The surface that the binder covered on its target, a DUF3124 domain-containing protein from Ruegeria, consisted of strands rich in aromatic and aliphatic side chains, bordered by loops carrying glycines and charged residues. The structures and outcomes described here all came from computation, and none was measured.

Target sequence: MVLVSLATVPNCSFAQVSESVTSQVIYVPSYSRVFTQEGRSEPLASTLVVHNISLQSEIKVERVEYYDRAGQLLETLINEPVQLMPFGSMNALVPIGSVGDGIGANFIVTWSAEVPVLPPIVEAIMVGGSGTQGISFTSRGQVLSQKP

Starting binder, an 82-residue minibinder: SKEELAAVLKALGLDPDSPDDAEAEVSVMKAGKLEVISAAFLYEGKYYEGFLFIKPDGEYVATLNEISKEEAEFLLLQFKHQ

Folding the sequences together gives this model.
Amino acid sequence: MVLVSLATVPNCSFAQVSESVTSQVIYVPSYSRVFTQEGRSEPLASTLVVHNISLQSEIKVERVEYYDRAGQLLETLINEPVQLMPFGSMNALVPIGSVGDGIGANFIVTWSAEVPVLPPIVEAIMVGGSGTQGISFTSRGQVLSQKP
Amino acid sequence: SKEELAAVLKALGLDPDSPDDAEAEVSVMKAGKLEVISAAFLYEGKYYEGFLFIKPDGEYVATLNEISKEEAEFLLLQFKHQ
Repeated sequence: MVLVSLATVPNCSFAQVSESVTSQVIYVPSYSRVFTQEGRSEPLASTLVVHNISLQSEIKVERVEYYDRAGQLLETLINEPVQLMPFGSMNALVPIGSVGDGIGANFIVTWSAEVPVLPPIVEAIMVGGSGTQGISFTSRGQVLSQKP
Repeated sequence: SKEELAAVLKALGLDPDSPDDAEAEVSVMKAGKLEVISAAFLYEGKYYEGFLFIKPDGEYVATLNEISKEEAEFLLLQFKHQ
């Protein structure tokens, strides 16, 4: 008997496994500022990025919404749905100083496809810093809902 | 607050009384009418980022990601200075 179960990762759903779906609503944390230490913060630009990782199917990015920490819609970052060809990508920039005080801002991304696909990679890239040091990091999209 | 942290931990099926206050912080925000509770915490020797998303109708989604100590320290700093 082969004991394959002894080699499994405890949280497969968190680590490696993605299911094919036709749509998702995705939350992406954004930072318009970041604390580098107690009492010191730096302003950041945020870039939302969507990578279609299907090699066979298009997806459609239906909405990219940007909210402040209190839930107010600040901007809709695309005017109309964006079609992403297989292995295509898009981005939307929120420049330094555009919006929000404090640490928190939020993207909501909605996408769809005509057939089930492996979900796109959705993330935000924060860039900033002053003086001799740059600051950069990414935050990962979190799935709020999906349809098979 | 401790109530919000407990809500995240409970939604994830974790013991809400387990994390030390010094090793857990939460941030509460909204995206439209969606309430977003983010937490960074040490639990049973590992560091995590947890999310509890509460929709206006009361339905919710919770997610959990294991993170490095360095990522956790970063998030704890951010959430503490909300």

At the outset, the binder's first strand ran along the target's Arg69 to Gly71 loop, making backbone hydrogen bonds. Its second and third strands lay over the target's Tyr27, Gln142 and Leu144, and its second helix covered the target from Val34 to Glu38. Each trial mutated the template, meaning the best binder so far, which was initially this starting design.

## Trial 1: Position 77

Versus the template, phenylalanine in place of Leu77 was predicted to bind better. The leucine, on the second helix, had touched the target's Phe35, Thr36 and Gln37. The ring kept Phe35 and Gln37, perhaps offering the aromatic neighbour a broader face. Elsewhere, the binder's Lys80 and His81 lost polar bonds to the target's Glu38, while its Glu49 gained a salt bridge to Arg140 and its Val28 backbone a hydrogen bond to Arg69. This variant became the template.

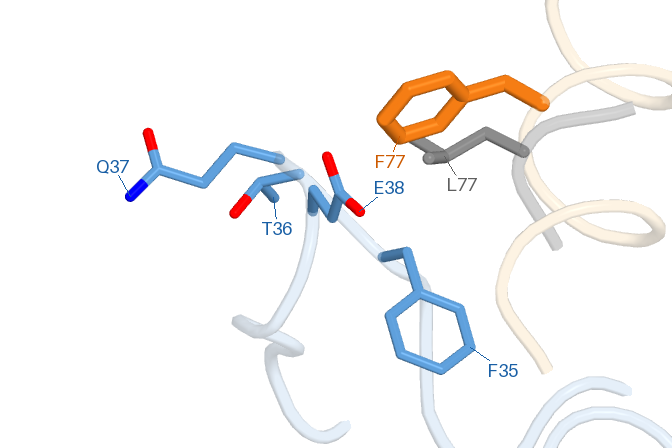
Phenylalanine (orange) in place of Leu77 (gray), with the target's Phe35, Thr36, Gln37 and Glu38 in blue. Only one of the repeated predictions is pictured each time, with dashes for its possible hydrogen bonds; a bond that most other predictions lack is treated as absent in the text.

## Trial 2: Positions 29 and 32

With histidine in place of Met29 and aspartate in place of Gly32, the binder showed a large loss in predicted affinity. Of methionine's target partners, Arg69, Gly104 and Asn106, histidine retained only Gly104. The loop glycine's backbone bond to the target's Gly71 disappeared, as did first-strand bonds to Arg69, and the binder shifted. Either mutation could have disturbed the pairing, and neither was kept.

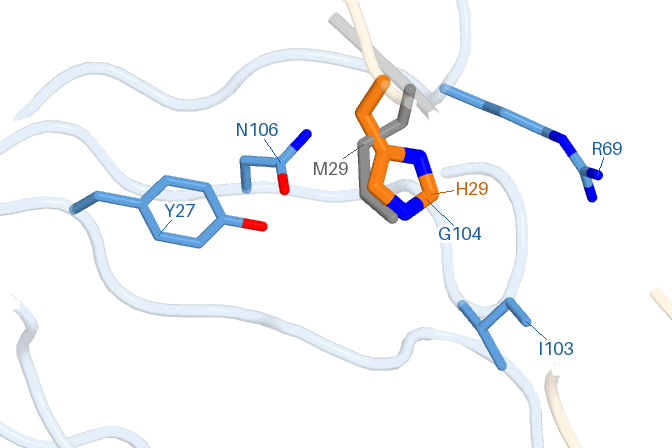
Histidine in place of Met29, near the target's Arg69, Gly104 and Asn106.

## Trial 3: Positions 31 and 77

The expected effect on affinity of serine in place of Ala31 and alanine in place of Phe77 was strongly detrimental. No reliable binding arrangement emerged. Ala31, on the first strand, had nestled against the target's Tyr67, Asn106 and Ile108, a largely nonpolar setting that might disfavor a hydroxyl. Removing the ring at 77 could equally have been responsible. The template stayed.

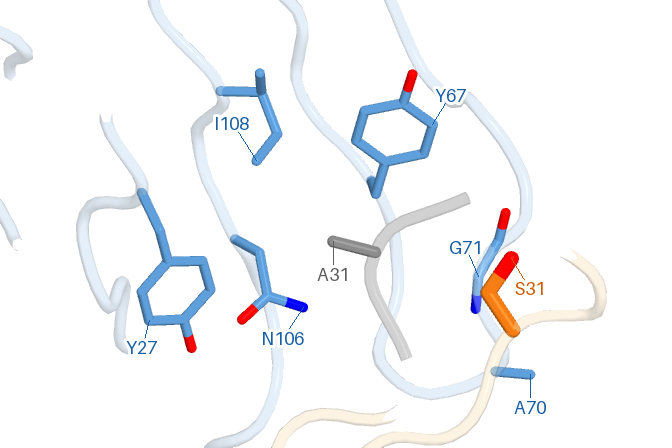
Serine in place of Ala31, overlaid on the earlier pose beside the target's Tyr67, Asn106 and Ile108.

## Trial 4: Positions 55 and 65

For the variant with arginine in place of Lys55 and leucine in place of Asn65, predicted binding strength remained about the same. Lysine had only grazed the target's Leu144, whereas arginine hydrogen-bonded to its backbone. On the fourth strand, leucine traded asparagine's hydrogen bond to the target's Gln142 for packing. The binder's Glu49 also lost its salt bridge. Gains and losses may have cancelled, and the template was retained.

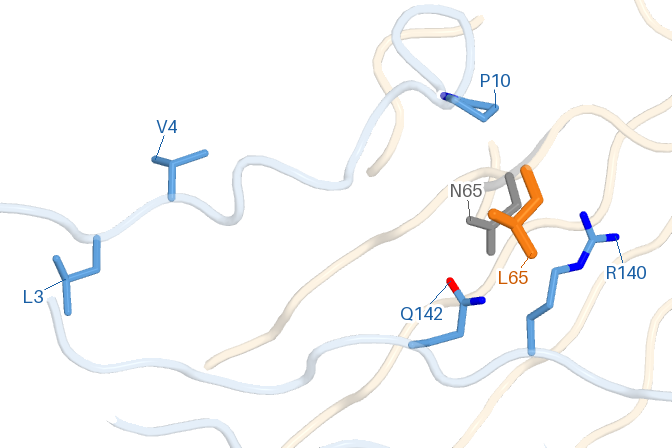
Leucine in place of Asn65, near the target's Arg140 and Gln142.

## Trial 5: Position 53

Alanine in place of Phe53 was predicted to bind far worse than the template. From the third strand, the ring had spanned the target's Tyr27, Gln142 and Leu144, while alanine scarcely reached Leu144. The binder moved, and its Lys30 and Ala31 lost contacts too. This lone mutation suggested that the ring both buried surface and held the sheet in position. Phe53 stayed.

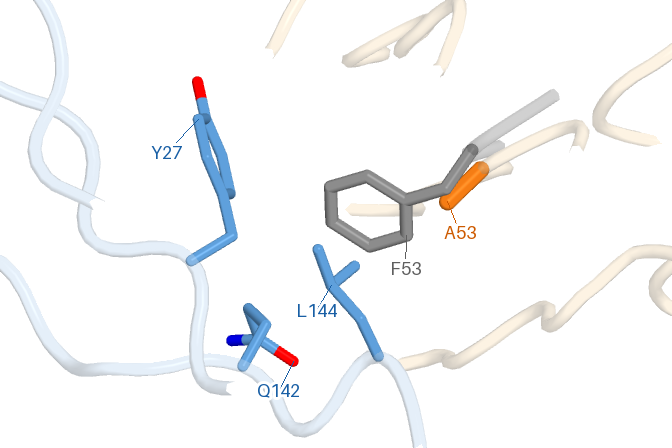
Alanine in place of Phe53, facing the target's Tyr27, Gln142 and Leu144.

## Trial 6: Positions 29 and 75

After aspartate was put in place of Met29 and glutamate in place of Leu75, predicted affinity fell steeply. The complex could not be modelled with confidence. Methionine had rested against the target's Arg69, Gly104 and Asn106, while the helical leucine only brushed its Tyr31. Burying a charge at 29 might have been costly, or glutamate might have unsettled the helix. Both were discarded.

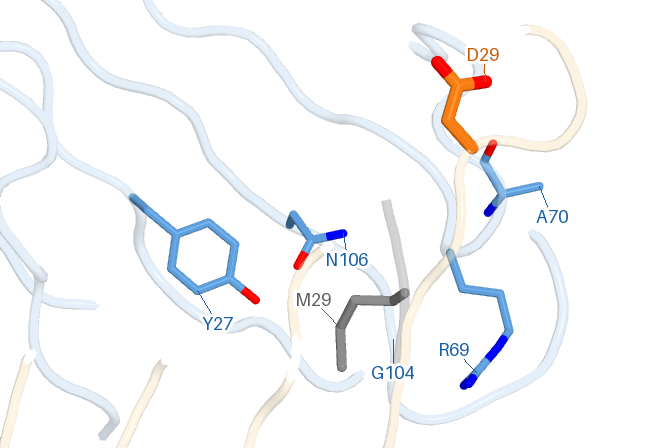
Aspartate in place of Met29, overlaid on the earlier pose near the target's Arg69, Gly104 and Asn106.

## Trial 7: Positions 49 and 53

Tryptophan in place of both Glu49 and Phe53 had a severely detrimental effect on computed affinity. No trustworthy pose was found. Tryptophan could not reproduce glutamate's salt bridge to the target's Arg140, and at 53 it may have been too bulky for the space beside the target's Tyr27 and Leu144. The two effects could not be separated, and the template stood.

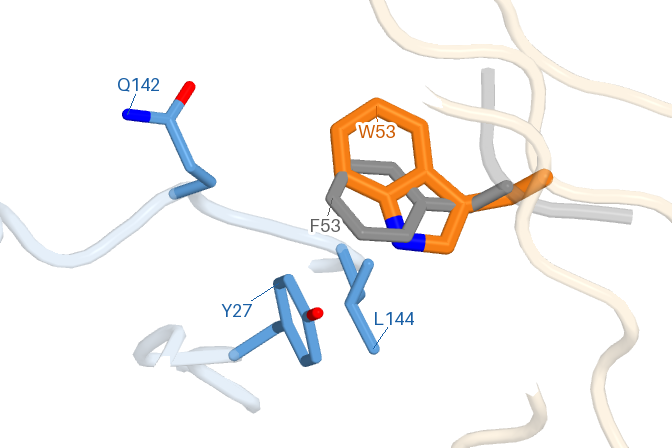
Tryptophan in place of Phe53, with the target's Tyr27, Gln142 and Leu144.

## Trial 8: Position 29

With glutamine in place of Met29, the modelled strength of binding persisted. Glutamine still lay against the target's Arg69 and Gly104, giving up only Asn106. A neutral polar side chain of similar length thus sufficed, implying that methionine's hydrophobicity contributed little here. The template kept methionine.

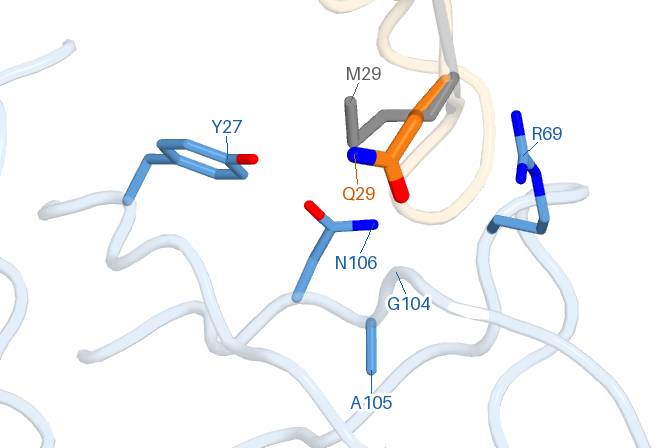
Glutamine in place of Met29, beside the target's Arg69, Gly104 and Asn106.

## Trial 9: Positions 36 and 64

Versus the template, phenylalanine in place of Val36 with isoleucine in place of Leu64 was expected to bind much worse. The second-strand ring kept valine's contact with the target's Tyr27 and added Leu144, while position 64 made no lasting target contact in either form. However, the binder's Val28 and Lys30 lost backbone bonds to the target's Arg69. The added bulk may have displaced the first strand, though an internal effect of isoleucine remained possible. Neither was adopted.

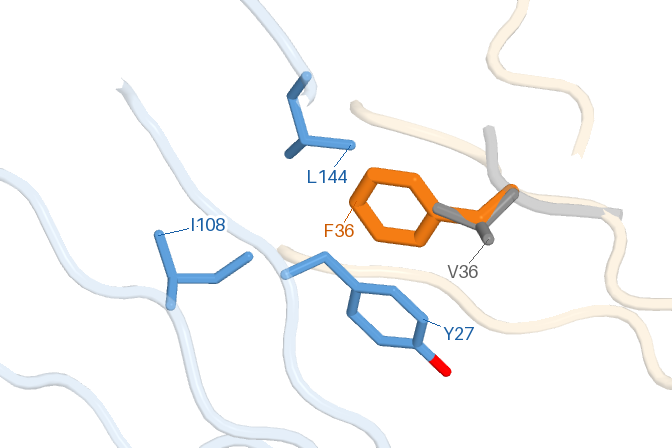
Phenylalanine in place of Val36, with the old binder overlaid on the new pose, near the target's Tyr27, Ile108 and Leu144.

## Trial 10: Position 34

Given phenylalanine in place of Leu34, the binder showed a loss in predicted affinity. Both side chains reached from the second strand to the target's Leu144, so the ring added no partner. Meanwhile, the binder's Met29, Lys30 and Ala31 lost contacts with the target's Asn106, Gly71 and Tyr67, respectively. The larger side chain probably kept the neighbouring strand from seating fully. Leucine remained.

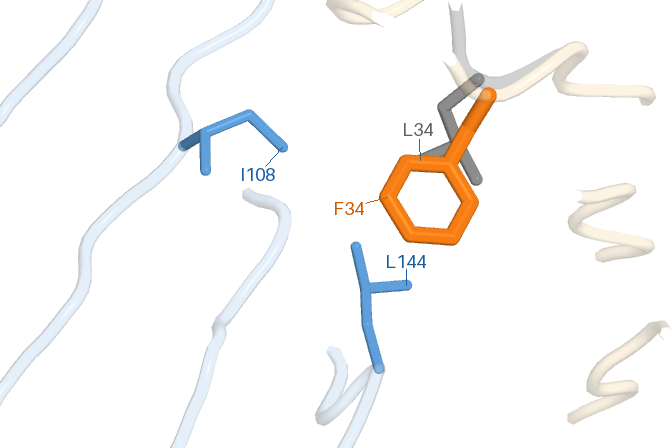
Phenylalanine in place of Leu34, near the target's Ile108 and Leu144.

## Trial 11: Positions 31 and 77

The predicted effect of phenylalanine in place of Ala31 and serine in place of Phe77 was highly detrimental. The binder found no dependable placement. A ring may not have fitted where alanine met the target's Tyr67 and Ile108, and serine offered little to cover its Phe35. As in trial 3, both positions changed together, so neither could be singled out. The template was unchanged.

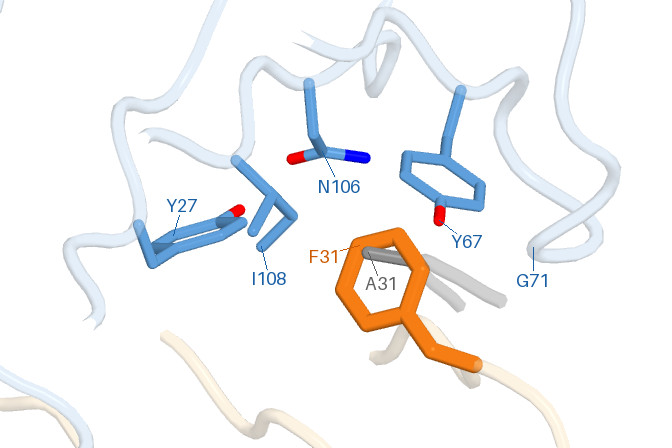
Phenylalanine in place of Ala31, beside the target's Tyr67, Asn106 and Ile108.

## Trial 12: Positions 30 and 51

For the variant with arginine in place of Lys30 and valine in place of Phe51, computed binding strength shrank sharply. No convincing complex formed. Lys30 had bonded to the target through its backbone, which arginine could in principle also do. Valine, however, was much smaller than the third-strand ring that had covered the target's Tyr27, Pro29 and Gln142, making it the likelier cause, though an unproven one. Both were dropped.

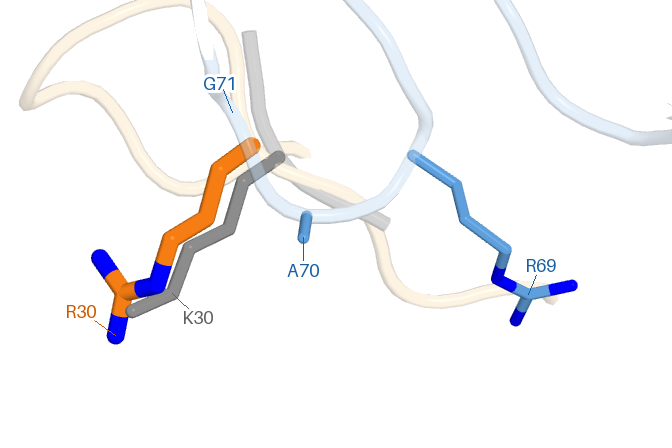
Arginine in place of Lys30, alongside the target's Arg69, Ala70 and Gly71.

## Trial 13: Position 65

Glutamate in place of Asn65 was predicted to bind about as well as the template. Asparagine's hydrogen bond to the target's Gln142 gave way to a salt bridge with Arg140, but the binder's Glu49 lost its own bridge to that arginine. One acid appeared simply to have replaced another. Asn65 was retained.

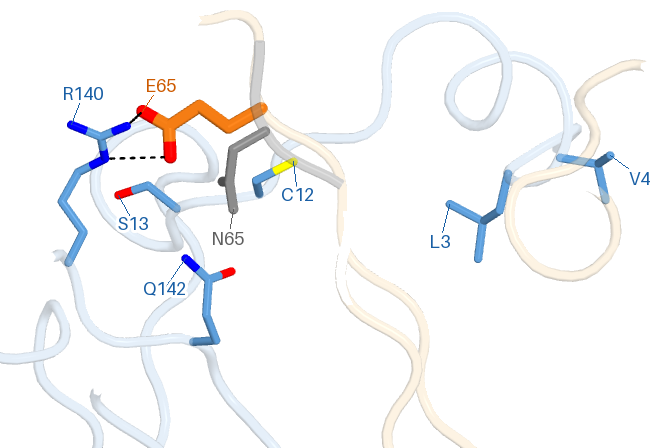
Glutamate in place of Asn65, near the target's Arg140 and Gln142.

## Trial 14: Positions 29 and 81

With serine in place of Met29 and asparagine in place of His81, the binder showed a gain in predicted affinity. Serine still touched the target's Arg69 and Gly104, but not Asn106. Asparagine, near the end of the second helix, met Phe35 and Glu38 on the target just as histidine had. The binder's Lys30 lost its backbone bond to the target's Gly71. These contacts did not explain the gain, and neither mutation could be credited alone. Both entered the template.

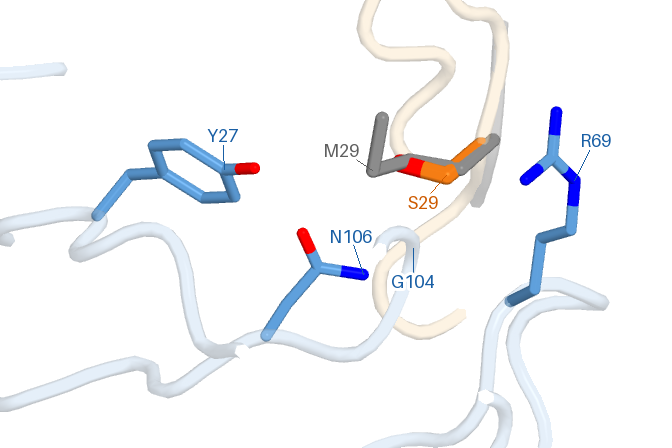
Serine in place of Met29, with the target's Arg69, Gly104 and Asn106.

## Trial 15: Positions 27 and 28

From arginine in place of Ser27 and glutamate in place of Val28, essentially no effect on affinity was expected. Serine, on the first strand, had hardly touched the target's Arg69 and Ile103. Arginine hydrogen-bonded to the target's Tyr27 and Ile103 backbone and lay against Ile103 and Gly104, while glutamate preserved valine's backbone bond to Arg69. The cost of ordering a long, flexible side chain may have offset the new contacts. Neither mutation was carried forward.

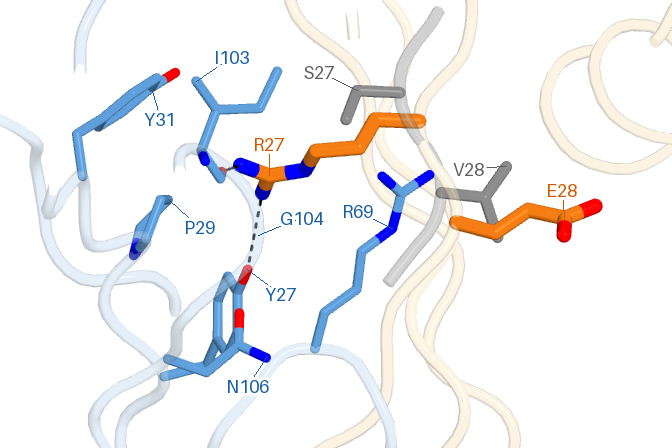
Arginine in place of Ser27 and glutamate in place of Val28, near the target's Tyr27, Arg69, Ile103 and Gly104.

## Trial 16: Position 51

For the variant with lysine in place of Phe51, predicted binding strength dropped greatly. Lysine still reached the target's Tyr27 and Gln142 but lost Pro29, and the binder's Glu49 no longer paired with the target's Arg140. A flexible, charged chain was probably a poor substitute for a flat ring on this patch, consistent with the suspicion about valine in trial 12. Phe51 stayed.

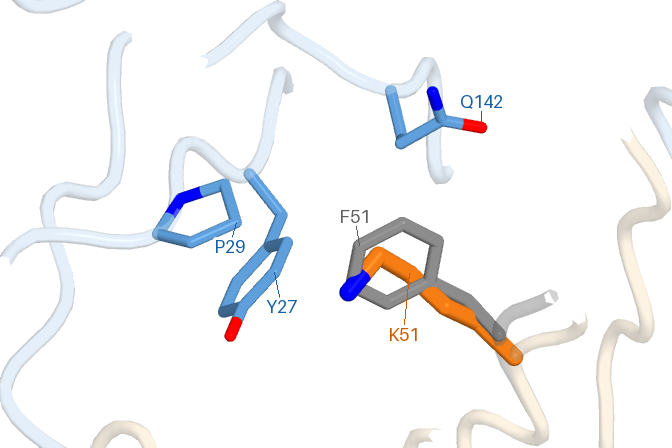
Lysine in place of Phe51, facing the target's Tyr27, Pro29 and Gln142.

## Trial 17: Position 74

Versus the template, serine in place of Phe74 was modelled as binding worse. The ring had extended from the second helix onto the target's Val34 and Phe137, whereas serine made no lasting contact. With other contacts intact, the loss most likely came from uncovering this hydrophobic patch. Phenylalanine was kept.

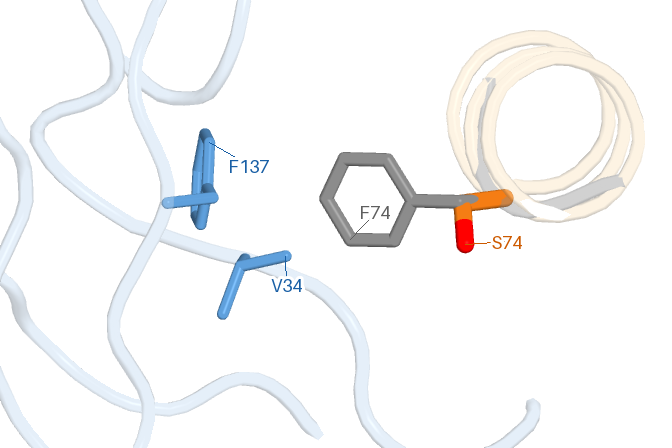
Serine in place of Phe74, opposite the target's Val34 and Phe137.

## Trial 18: Position 49

With alanine in place of Glu49, the binder stayed roughly level with the template in predicted affinity. The third-strand salt bridge to the target's Arg140 vanished and nothing replaced it. The pair evidently contributed little, perhaps because water solvated both charges about as well. The template kept glutamate.

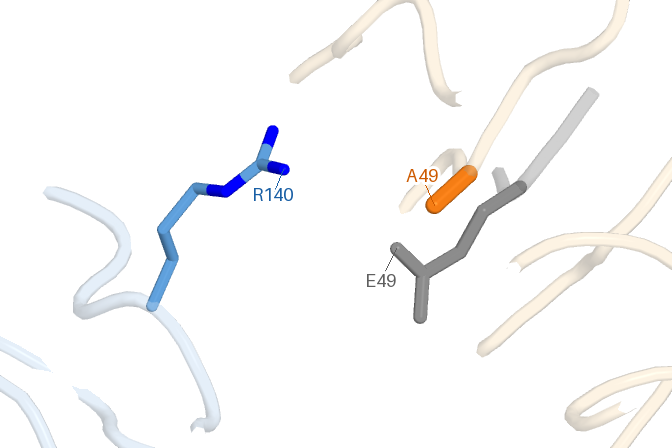
Alanine in place of Glu49, near the target's Arg140.

## Trial 19: Positions 9 and 27

The expected effect on affinity of valine in place of Leu9 and aspartate in place of Ser27 was beneficial. Position 9, in the first helix, had no persistent target contact before or after. Aspartate turned serine's glancing touch on the target's Arg69 into a salt bridge, although the binder's Ser29 lost contact with the target's Gly104 and its Gln82 lost a hydrogen bond to Arg69. The new charge pair was a plausible cause, but valine's share was untested. Both were carried forward.

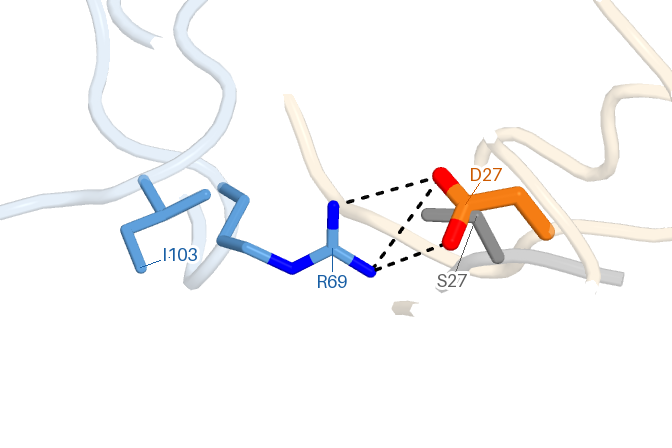
Aspartate in place of Ser27, with the target's Arg69 and Ile103.

## The resulting binder

The best design overall came from trial 19 and differed from the start by Val9, Asp27, Ser29, Phe77 and Asn81. Its interface was modelled with confidence, and it was predicted to bind far better than the starting binder.

Final sequence: SKEELAAVVKALGLDPDSPDDAEAEVDVSKAGKLEVISAAFLYEGKYYEGFLFIKPDGEYVATLNEISKEEAEFLLFQFKNQ

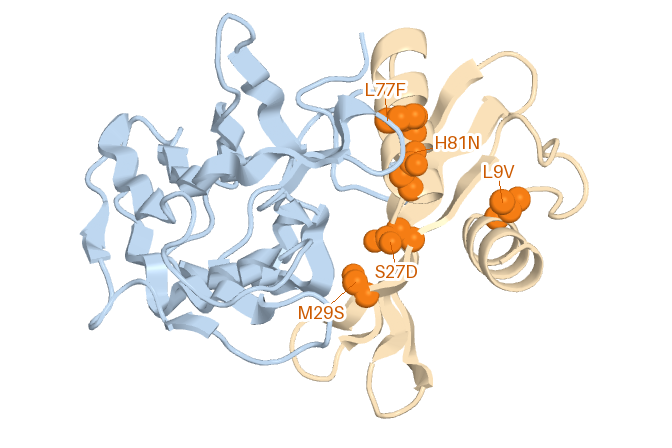
The whole final complex, with the target pale blue, the binder pale orange and the side chains that differ from the start as orange spheres.

## What the predictions favored

The predictions favored a binder with phenylalanines at 51 and 53 over the target's Tyr27 and Gln142, at 74 against its Val34 and Phe137, and at 77 against its Phe35. They also favored a first strand close enough to bond through its backbone to the target's Arg69 to Gly71 loop. On that strand, the best design had a small alanine at 31, serine at 29 and an acid at 27 facing Arg69, although those choices were only tested in paired mutations. Binder positions 49 and 65, near the target's Arg140, were tolerant, and extra polar contacts did not reliably raise predicted affinity.

The changes to avoid were shrinking the rings at binder positions 53 or 74, placing lysine at 51, and enlarging Leu34. Less certainly, the predictions also disfavored added bulk at 31, 36 or 53, small side chains at 51 or 77, and aspartate at 29 or 32.